Side-chain substitutions in a minibinder against mouse flavin reductase

The target was mouse flavin reductase (NADPH): MTVKKIAIFGATGRTGLTTLAQAVQAGYEVTVLVRDSSRLPSEGPQPAHVVVGDVRQAADVDKTVAGQEAVIVLLGTGNDLSPTTVMSEGTRNIVTAMKAHGVDKVVACTSAFLLWDPTKVPPRLQDVTDDHIRMHKILQESGLKYVAVMPPHIGDQPLTGAYTVTLDGRGPSRVISKHDLGHFMLRCLTTNEYDGHTTYPSHQYD

The starting binder had 71 residues: QSYFNVNLEGKSEDEIAFILLDEFIEQGGKYPQDDEIFQQIEDELRELGREYGLSEEEVDNILEYVSSLFL

In silico complex, binder last:
């Protein structure tokens, strides 16, 4: 394994928590950026380093990215559907910090709707979807080794490691568990085969 | 036990899908890190979708929208 030091953005979300736990258990030296360290679990695998701050603050992101060998991005907005640029602003800060520190590998998660048809997103979700589109465009234009992960529905089924990855939004199902999604995000650190591609992980669960 | 407090009678399929999506987003936001409750909300959505005749594709679309918000 050539990558050892990573930053995870969005580590306290549903997928972020399992990705963090899996990364620590796999032996990665993980740095996280959190707005509030109390949102990290008090038990189980712990990140090696915690930066308390906000992804929209360039200095906080710079501290988080410094010395890393790769970056994982799992940013979401929760139920706040107001007009937003949080993901795209955070992503600009991440790209800027990565370039400043010579970090060239990023695995970032958005949604399969960017592969399918974002115009069918309900109007109430269009502002958040537009921010995902901006985030994706920033990363595509960055010149970094970007793996775009565009999952279907993220479920709670157990970790299998047996998911199928396709590049066109077509797979055996419209489901990936949060655990298998985290597993795939970390697998992308061990190979260059997905660099510059959009990827769709899915699995037919029992 | 019930997380959806909505009236779906007499509504079109598209209206039902939007109402269920809106309610899922509202209820999911109350329990953002509670996987058991989040799964219970998802299970209720699937049950209501079957009861009111939403296609599997429409339910899958709702679930994907919610997942993209609560990464």
């Amino acid at each position: 394994m050539t990558v050892k030091k990573i930053a995870i953005f969005g580590a306290t979300g549903r997928t972020g928590l399992t990705t963090l736990a899996q990364a620590v258990q796999a032996g990665y030296e993980v740095t996280v950026l959190v707005r509030d360290s109390s949102r990290l679990p008090s038990e189980g695998p712990q990140p090696a380093h915690v930066v308390v701050g906000d992804v929209r603050q360039a200095a906080d992101v710079d501290k988080t990215v410094a010395g890393q060998e790769a970056v994982i991005v799992l940013l979401g907005t929760g139920n706040d559907l107001s007009p937003t640029t949080v993901m795209s602003e955070g992503t600009r800060n991440i790209v800027t910090a990565m370039k400043a520190h010579g970090v060239d590998k990023v695995v970032a998660c958005t949604s399969a709707f960017l592969l399918w048809d974002p115009t069918k997103v309900p109007p109430r979700l269009q502002d958040v979807t537009d921010d995902h589109i901006r985030m994706h465009k920033i990363l595509q234009e960055s010149g970094l080794k970007y793996v775009a992960v565009m999952p279907p529905h993220i479920g709670d089924q157990p970790l299998t490691g047996a998911y199928t990855v396709t590049l066109d939004g077509r797979g055996p199902s419209r489901v990936i568990s949060k655990h298998d999604l985290g597993h795939f995000m970390l697998r992308c650190l061990t190979t260059n085969e997905y660099d510059g591609h959009t990827t769709y992980p899915s699995h037919q669960y029992d | 036990q019930s997380y959806f407090n909505v009236n779906l009678e007499g509504k079109s399929e598209d209206e039902i899908a939007f109402i269920l999506l809106d309610e899922f987003i509202e209820q999911g936001g109350k329990y953002p890190q509670d996987d058991e409750i989040f799964q219970q909300i998802e299970d209720e959505l699937r049950e209501l979708g079957r009861e009111y005749g939403l296609s599997e594709e429409e339910v899958d679309n709702i679930l994907e929208y919610v997942s993209s918000l609560f990464l």

The site on the target was built largely from loops. It offered hydrophobic surface at L81, F113, W116, P122, L125 and V128, positive charges at R14, R39, R124, R174 and K178, and backbone groups available for hydrogen bonding. The binder faced it with three helices and adjoining loop residues. The structures and binding effects described here, however plausible, were computed and not measured. Each round altered the best design so far, called the template, and every substitution refers to the binder.

In round 1, the binder bearing D22E was predicted to engage the target about as tightly as the template. In helix 1, aspartate had rested against target R124 and formed a salt bridge with it. The longer glutamate kept the bridge, which suggests that either acid could serve. The template was unchanged.

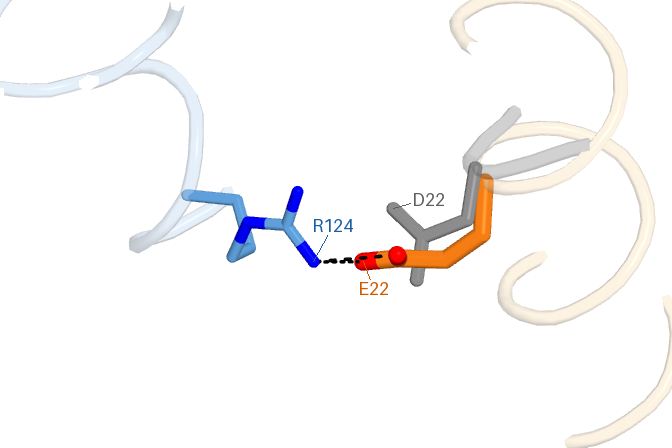
D22E beside target R124, with the old side chain in gray, the new one in orange and the target in blue. Each close-up shows one of several predicted models, with close polar atoms joined by dashes; some don't hold up in repeat predictions, and the text doesn't count them.

In round 2, the predicted interface for Q39R+F70S was far worse than that of the template. Binder Q39 had only grazed target D156, whereas F70, in helix 3, had lain against target G78 and N79. The variant could not be placed reliably, so its contacts were unknown. Loss of the aromatic ring was a plausible cause, though not an isolated one. The pair was discarded.

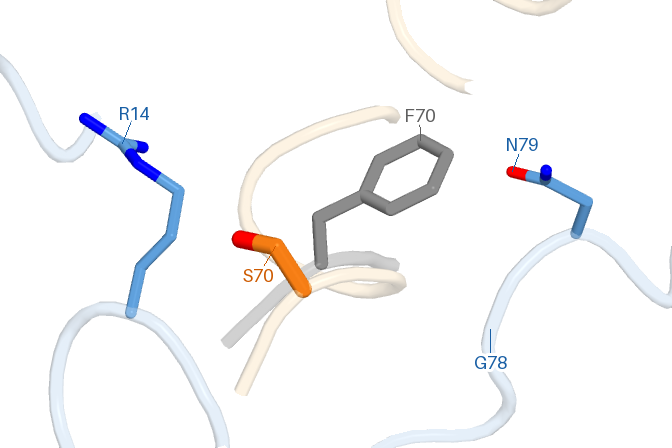
F70S with target R14, G78 and N79.

Round 3 introduced E42D+E64T, and the computed outcome was a large improvement in binding. The shorter acid at position 42, in helix 2, kept a hydrogen bond to target H153. In helix 3, E64 had packed against target F113, W116, P152 and H153; threonine retained the first three contacts and hydrogen-bonded to the backbone of H153. A small, neutral side chain may have suited this largely nonpolar patch better than a carboxylate, although the credit could not be divided. Both substitutions entered the template.

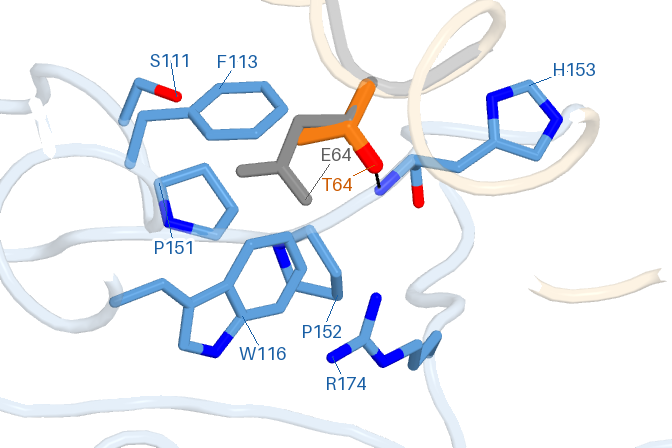
E64T among target F113, W116, P152 and H153.

In round 4, the D60Q+Y65I variant seemed, by prediction, to bind less strongly than the template. Both positions lay in helix 3, and residue 60 stayed against target R174. Isoleucine kept the tyrosine's contacts with target F113, P122 and L125 but missed V121, while binder F18 left target P122. Poorer coverage of this patch, or removal of an acid near arginine, could explain the decline. Neither substitution was kept.

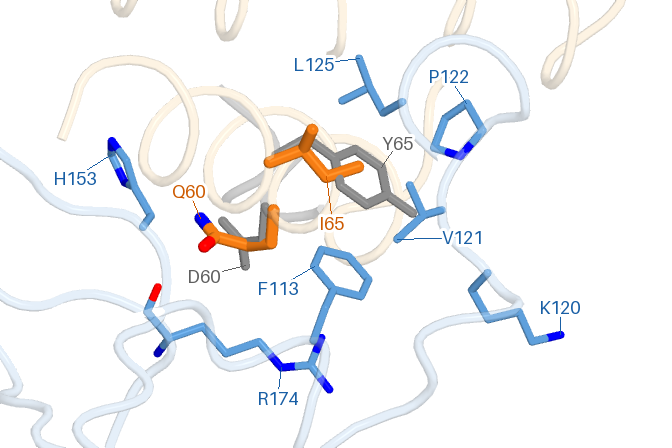
D60Q+Y65I with target F113, V121, P122, L125 and R174.

In round 5, the modelled interaction of the Q39K variant roughly kept the strength of the template. Lysine, like glutamine, leaned on target D156 from helix 2, but its charge produced no salt bridge. Several contacts shifted elsewhere without net benefit, and Q39 was retained.

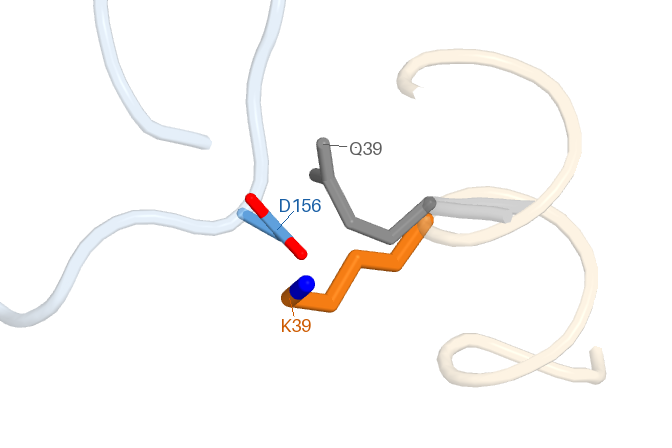
Q39K beside target D156.

In round 6, the binder bearing D35S probably engaged the target less tightly than the template, according to the prediction. From helix 2, aspartate had formed salt bridges with target R14 and K178. Serine offered only a hydrogen bond to K178, presumably a poor exchange between two positive groups. D35 stayed.

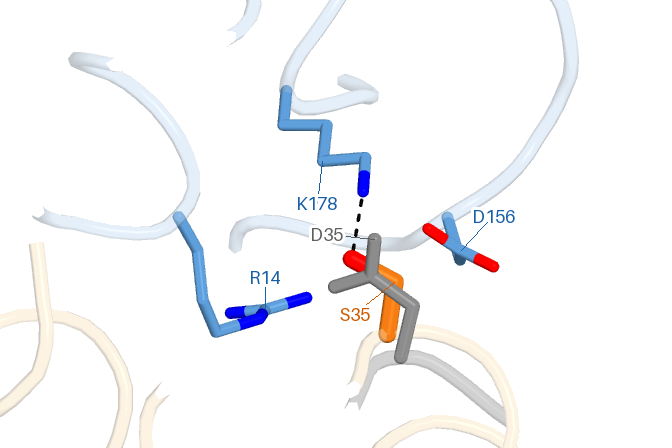
D35S with target R14, D156 and K178.

In round 7, the computed interface for Q33R+S68A was better than that of the template. Binder loop residue 33 exchanged a hydrogen bond to the backbone of target T12 for packing against target R39, despite the like charges. In helix 3, S68 had merely brushed target S111 and H132, whereas alanine met target F113. The new packing or alanine's preference for helices may have helped. Both substitutions were carried forward.

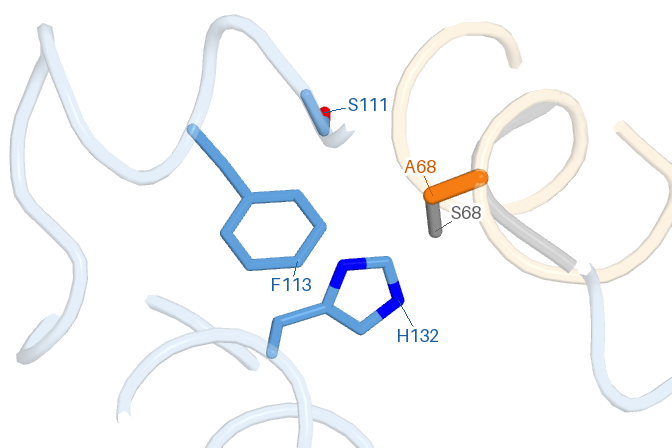
S68A with target S111, F113 and H132.

Round 8 introduced R46V, and the predicted outcome was a slight improvement in binding. Arginine had reached from helix 2 to hydrogen-bond with target H153, while valine made no lasting contact with the target. The contacts therefore did not explain the gain. V46 joined the template.

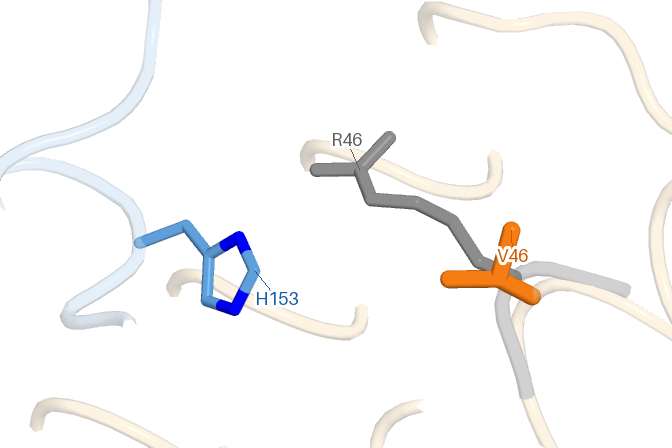
R46V and target H153.

In round 9, the F38W+L71E variant appeared in the computation to bind far less strongly than the template. Tryptophan preserved the packing of helix 2 against target R14, although binder D35 lost its salt bridge to that residue. At the binder's C-terminus, glutamate kept a backbone hydrogen bond to target T15 but gave up leucine's contacts with target L74 and C109. Placing a charge at this nonpolar spot was a plausible cost. The pair was rejected.

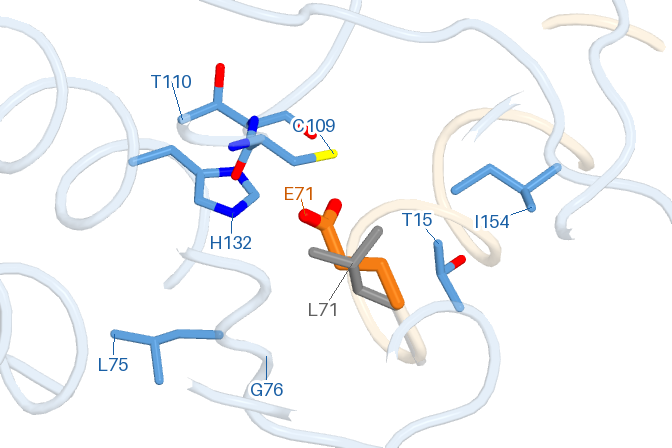
L71E near target T15, L75, G76 and C109.

In round 10, the modelled interaction of the I25L+R33N variant lost much strength against the template. In helix 1, leucine still packed against target N79 and L81, and its backbone added a hydrogen bond to N79. Asparagine removed the like charge near target R39 but only skimmed the surface there. Elsewhere, binder L21, Q39 and Y65 lost contact with target P122, D156 and V121, respectively. A shift in seating was possible, but the local contacts did not explain so large a decline. The template stood.

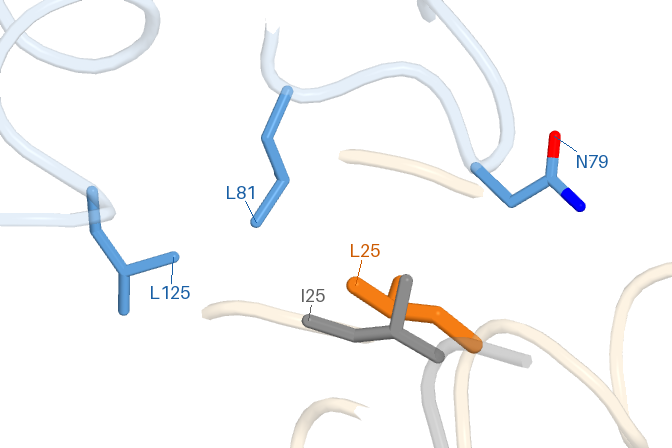
I25L with target N79, L81 and L125.

In round 11, the binder bearing L63S+L71F was expected to engage the target far less tightly than the template. Binder L63, in helix 3, had rested on target H153, and L71 on target L74 and C109. No dependable arrangement emerged for the variant. Serine may have supplied too little nonpolar surface, or phenylalanine too much bulk. Both leucines were retained.

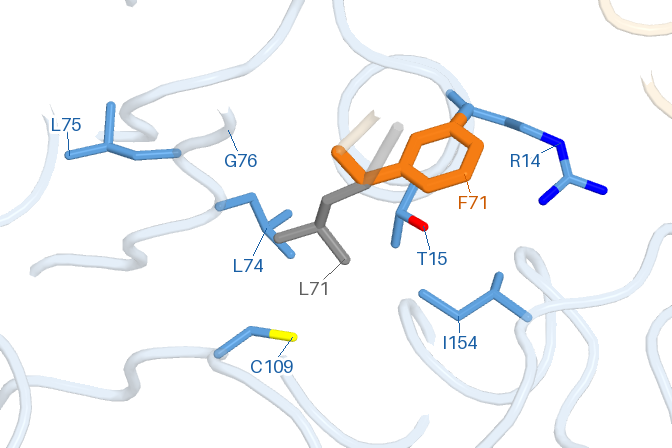
L71F near target R14, T15, L74 and C109.

In round 12, the predicted interface for F38G+L69Y was far worse than that of the template. Binder F38 had covered target R14. In helix 3, L69 had nestled against target L81, L125 and V128 while bonding, backbone to backbone, with target T77 and G78. The variant's placement was too uncertain to assign contacts. Glycine removed a ring and may have loosened helix 2, while tyrosine may not have fitted the leucine's space. Neither was adopted.

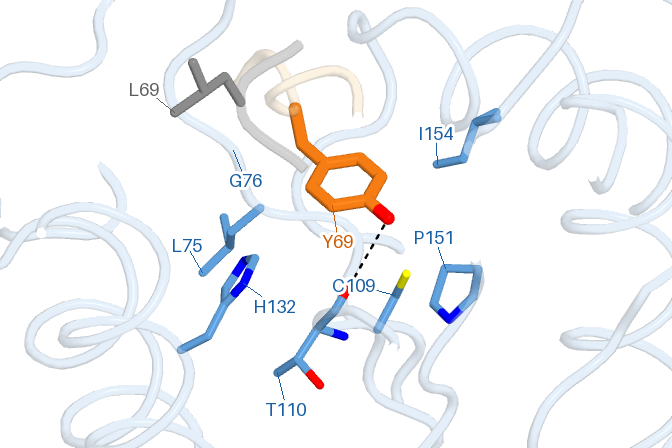
L69Y with target L75, G76, C109, H132 and I154.

Round 13 introduced A68S+F70H, and the computed outcome was a large decline in binding. Residue 68 made only glancing contact around target S111 and H132, before and after. Histidine kept the phenylalanine's contact with target G78 but lost N79. Binder I25 also left target N79 and L81, and binder D22 lost its bridge to target R124. The smaller, more polar ring may have unsettled this region, though the return to serine could have contributed. The template was unchanged.

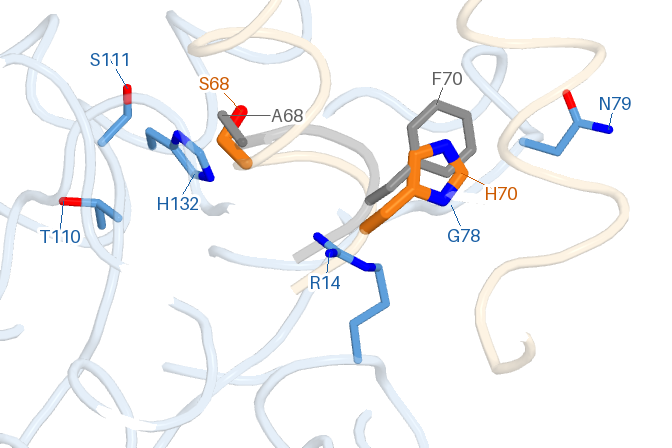
A68S+F70H with target G78, N79, S111 and H132.

In round 14, the F38Y+Y65L variant was predicted to bind more strongly than the template. Tyrosine lay against target R14 as phenylalanine had, and leucine preserved the contacts of Y65 with target F113, V121, P122 and L125. These unchanged partners did not explain the gain. Unlike the isoleucine of round 4, leucine reached V121, and it generally suits helices better, but neither was tested alone. Both substitutions entered the template.

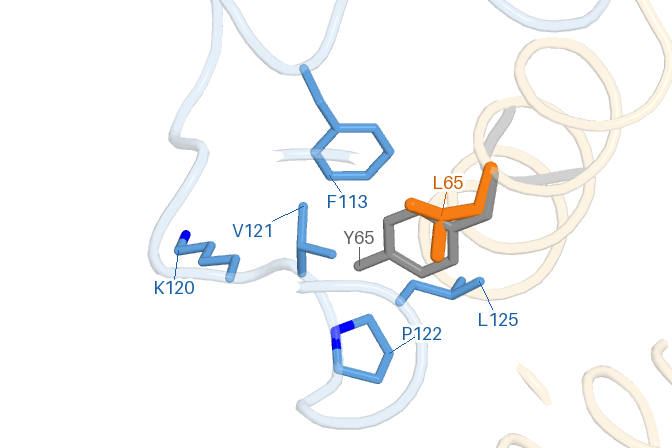
Y65L among target F113, V121, P122 and L125.

In round 15, the modelled interaction of the G29L+T64V variant was far weaker than that of the template. In helix 1, leucine pressed on target N79, which glycine had scarcely reached. Valine kept the threonine's packing but, lacking a hydroxyl, rested on target H153 without bonding to its backbone. Binder L69 also lost its backbone bonds to target T77 and G78. The missing hydroxyl, crowding at the N79 loop, or both may have been responsible. The pair was discarded.

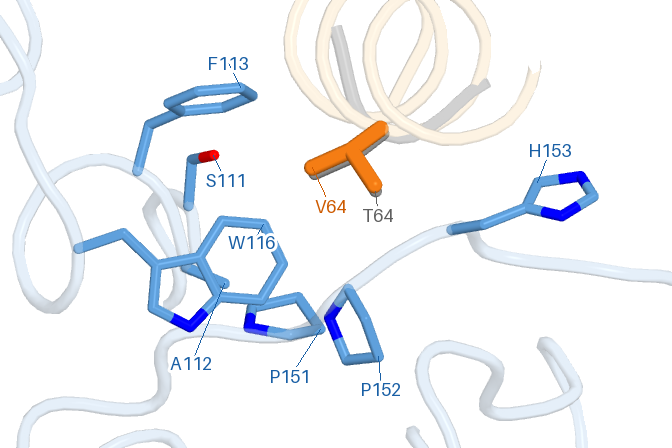
T64V among target F113, W116, P152 and H153.

In round 16, the binder bearing P32E was expected to engage the target about as tightly as the template. This loop proline had made no persistent contact, and glutamate only brushed target R14 and G78. Binder R33 gained contacts with target T12 while binder D35 lost its bridge to target R14, changes that may have offset one another. P32 was retained.

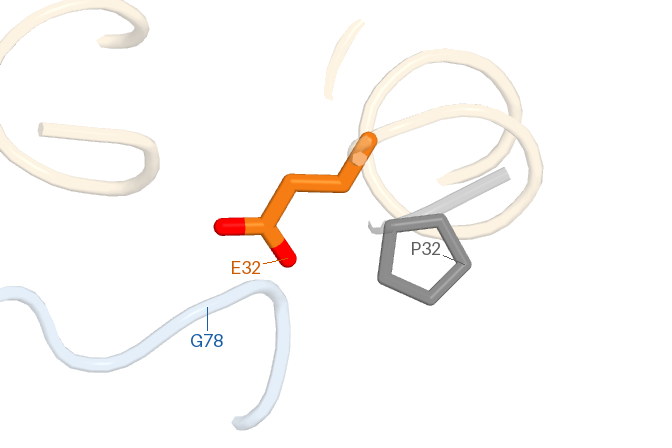
P32E near target G78.

The best design was thus the template from round 14, carrying Q33R+F38Y+E42D+R46V+E64T+Y65L+S68A. It was predicted to bind far better than the starting design, and its interface was modelled with confidence.

Its sequence was: QSYFNVNLEGKSEDEIAFILLDEFIEQGGKYPRDDEIYQQIDDELVELGREYGLSEEEVDNILTLVSALFL

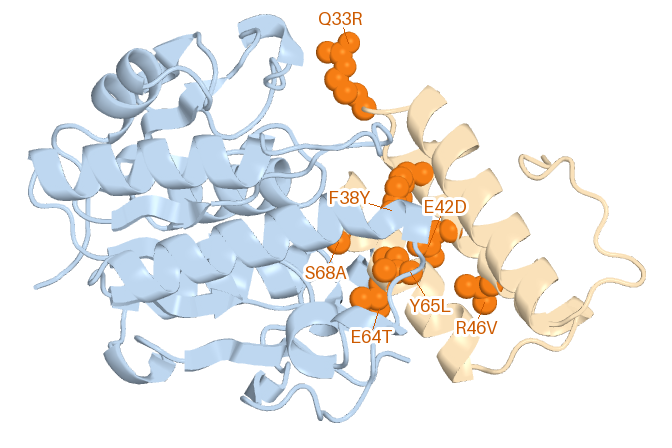
The final complex, with the target in pale blue, the binder in pale orange and the side chains that differ from the start as orange spheres.

The predictions favored an interface carried by the binder's third helix and C-terminus. Threonine at 64 combined packing on target F113, W116 and P152 with a hydrogen bond to the H153 backbone, and binder S67 bonded to the backbone of target I154. Leucines at 65, 69 and 71 covered nonpolar patches, the latter two also pairing with the target's backbone, while phenylalanine at 70 lay over target G78 and N79. Around this core, the favored binder had isoleucine at 25, a ring at 38 against target R14, aspartate at 42 beside target H153, an acid at 22 for target R124, and aspartate at 35 for target R14 and K178.

Removing the charge at binder position 35 was probably unfavorable. The predictions also went against variants with serine or histidine at 70, a charge or ring at 71, tyrosine at 69, or a similarly sized replacement in I25L or T64V. Each of these came with a second substitution, so they marked changes to avoid provisionally, their individual costs remaining unknown.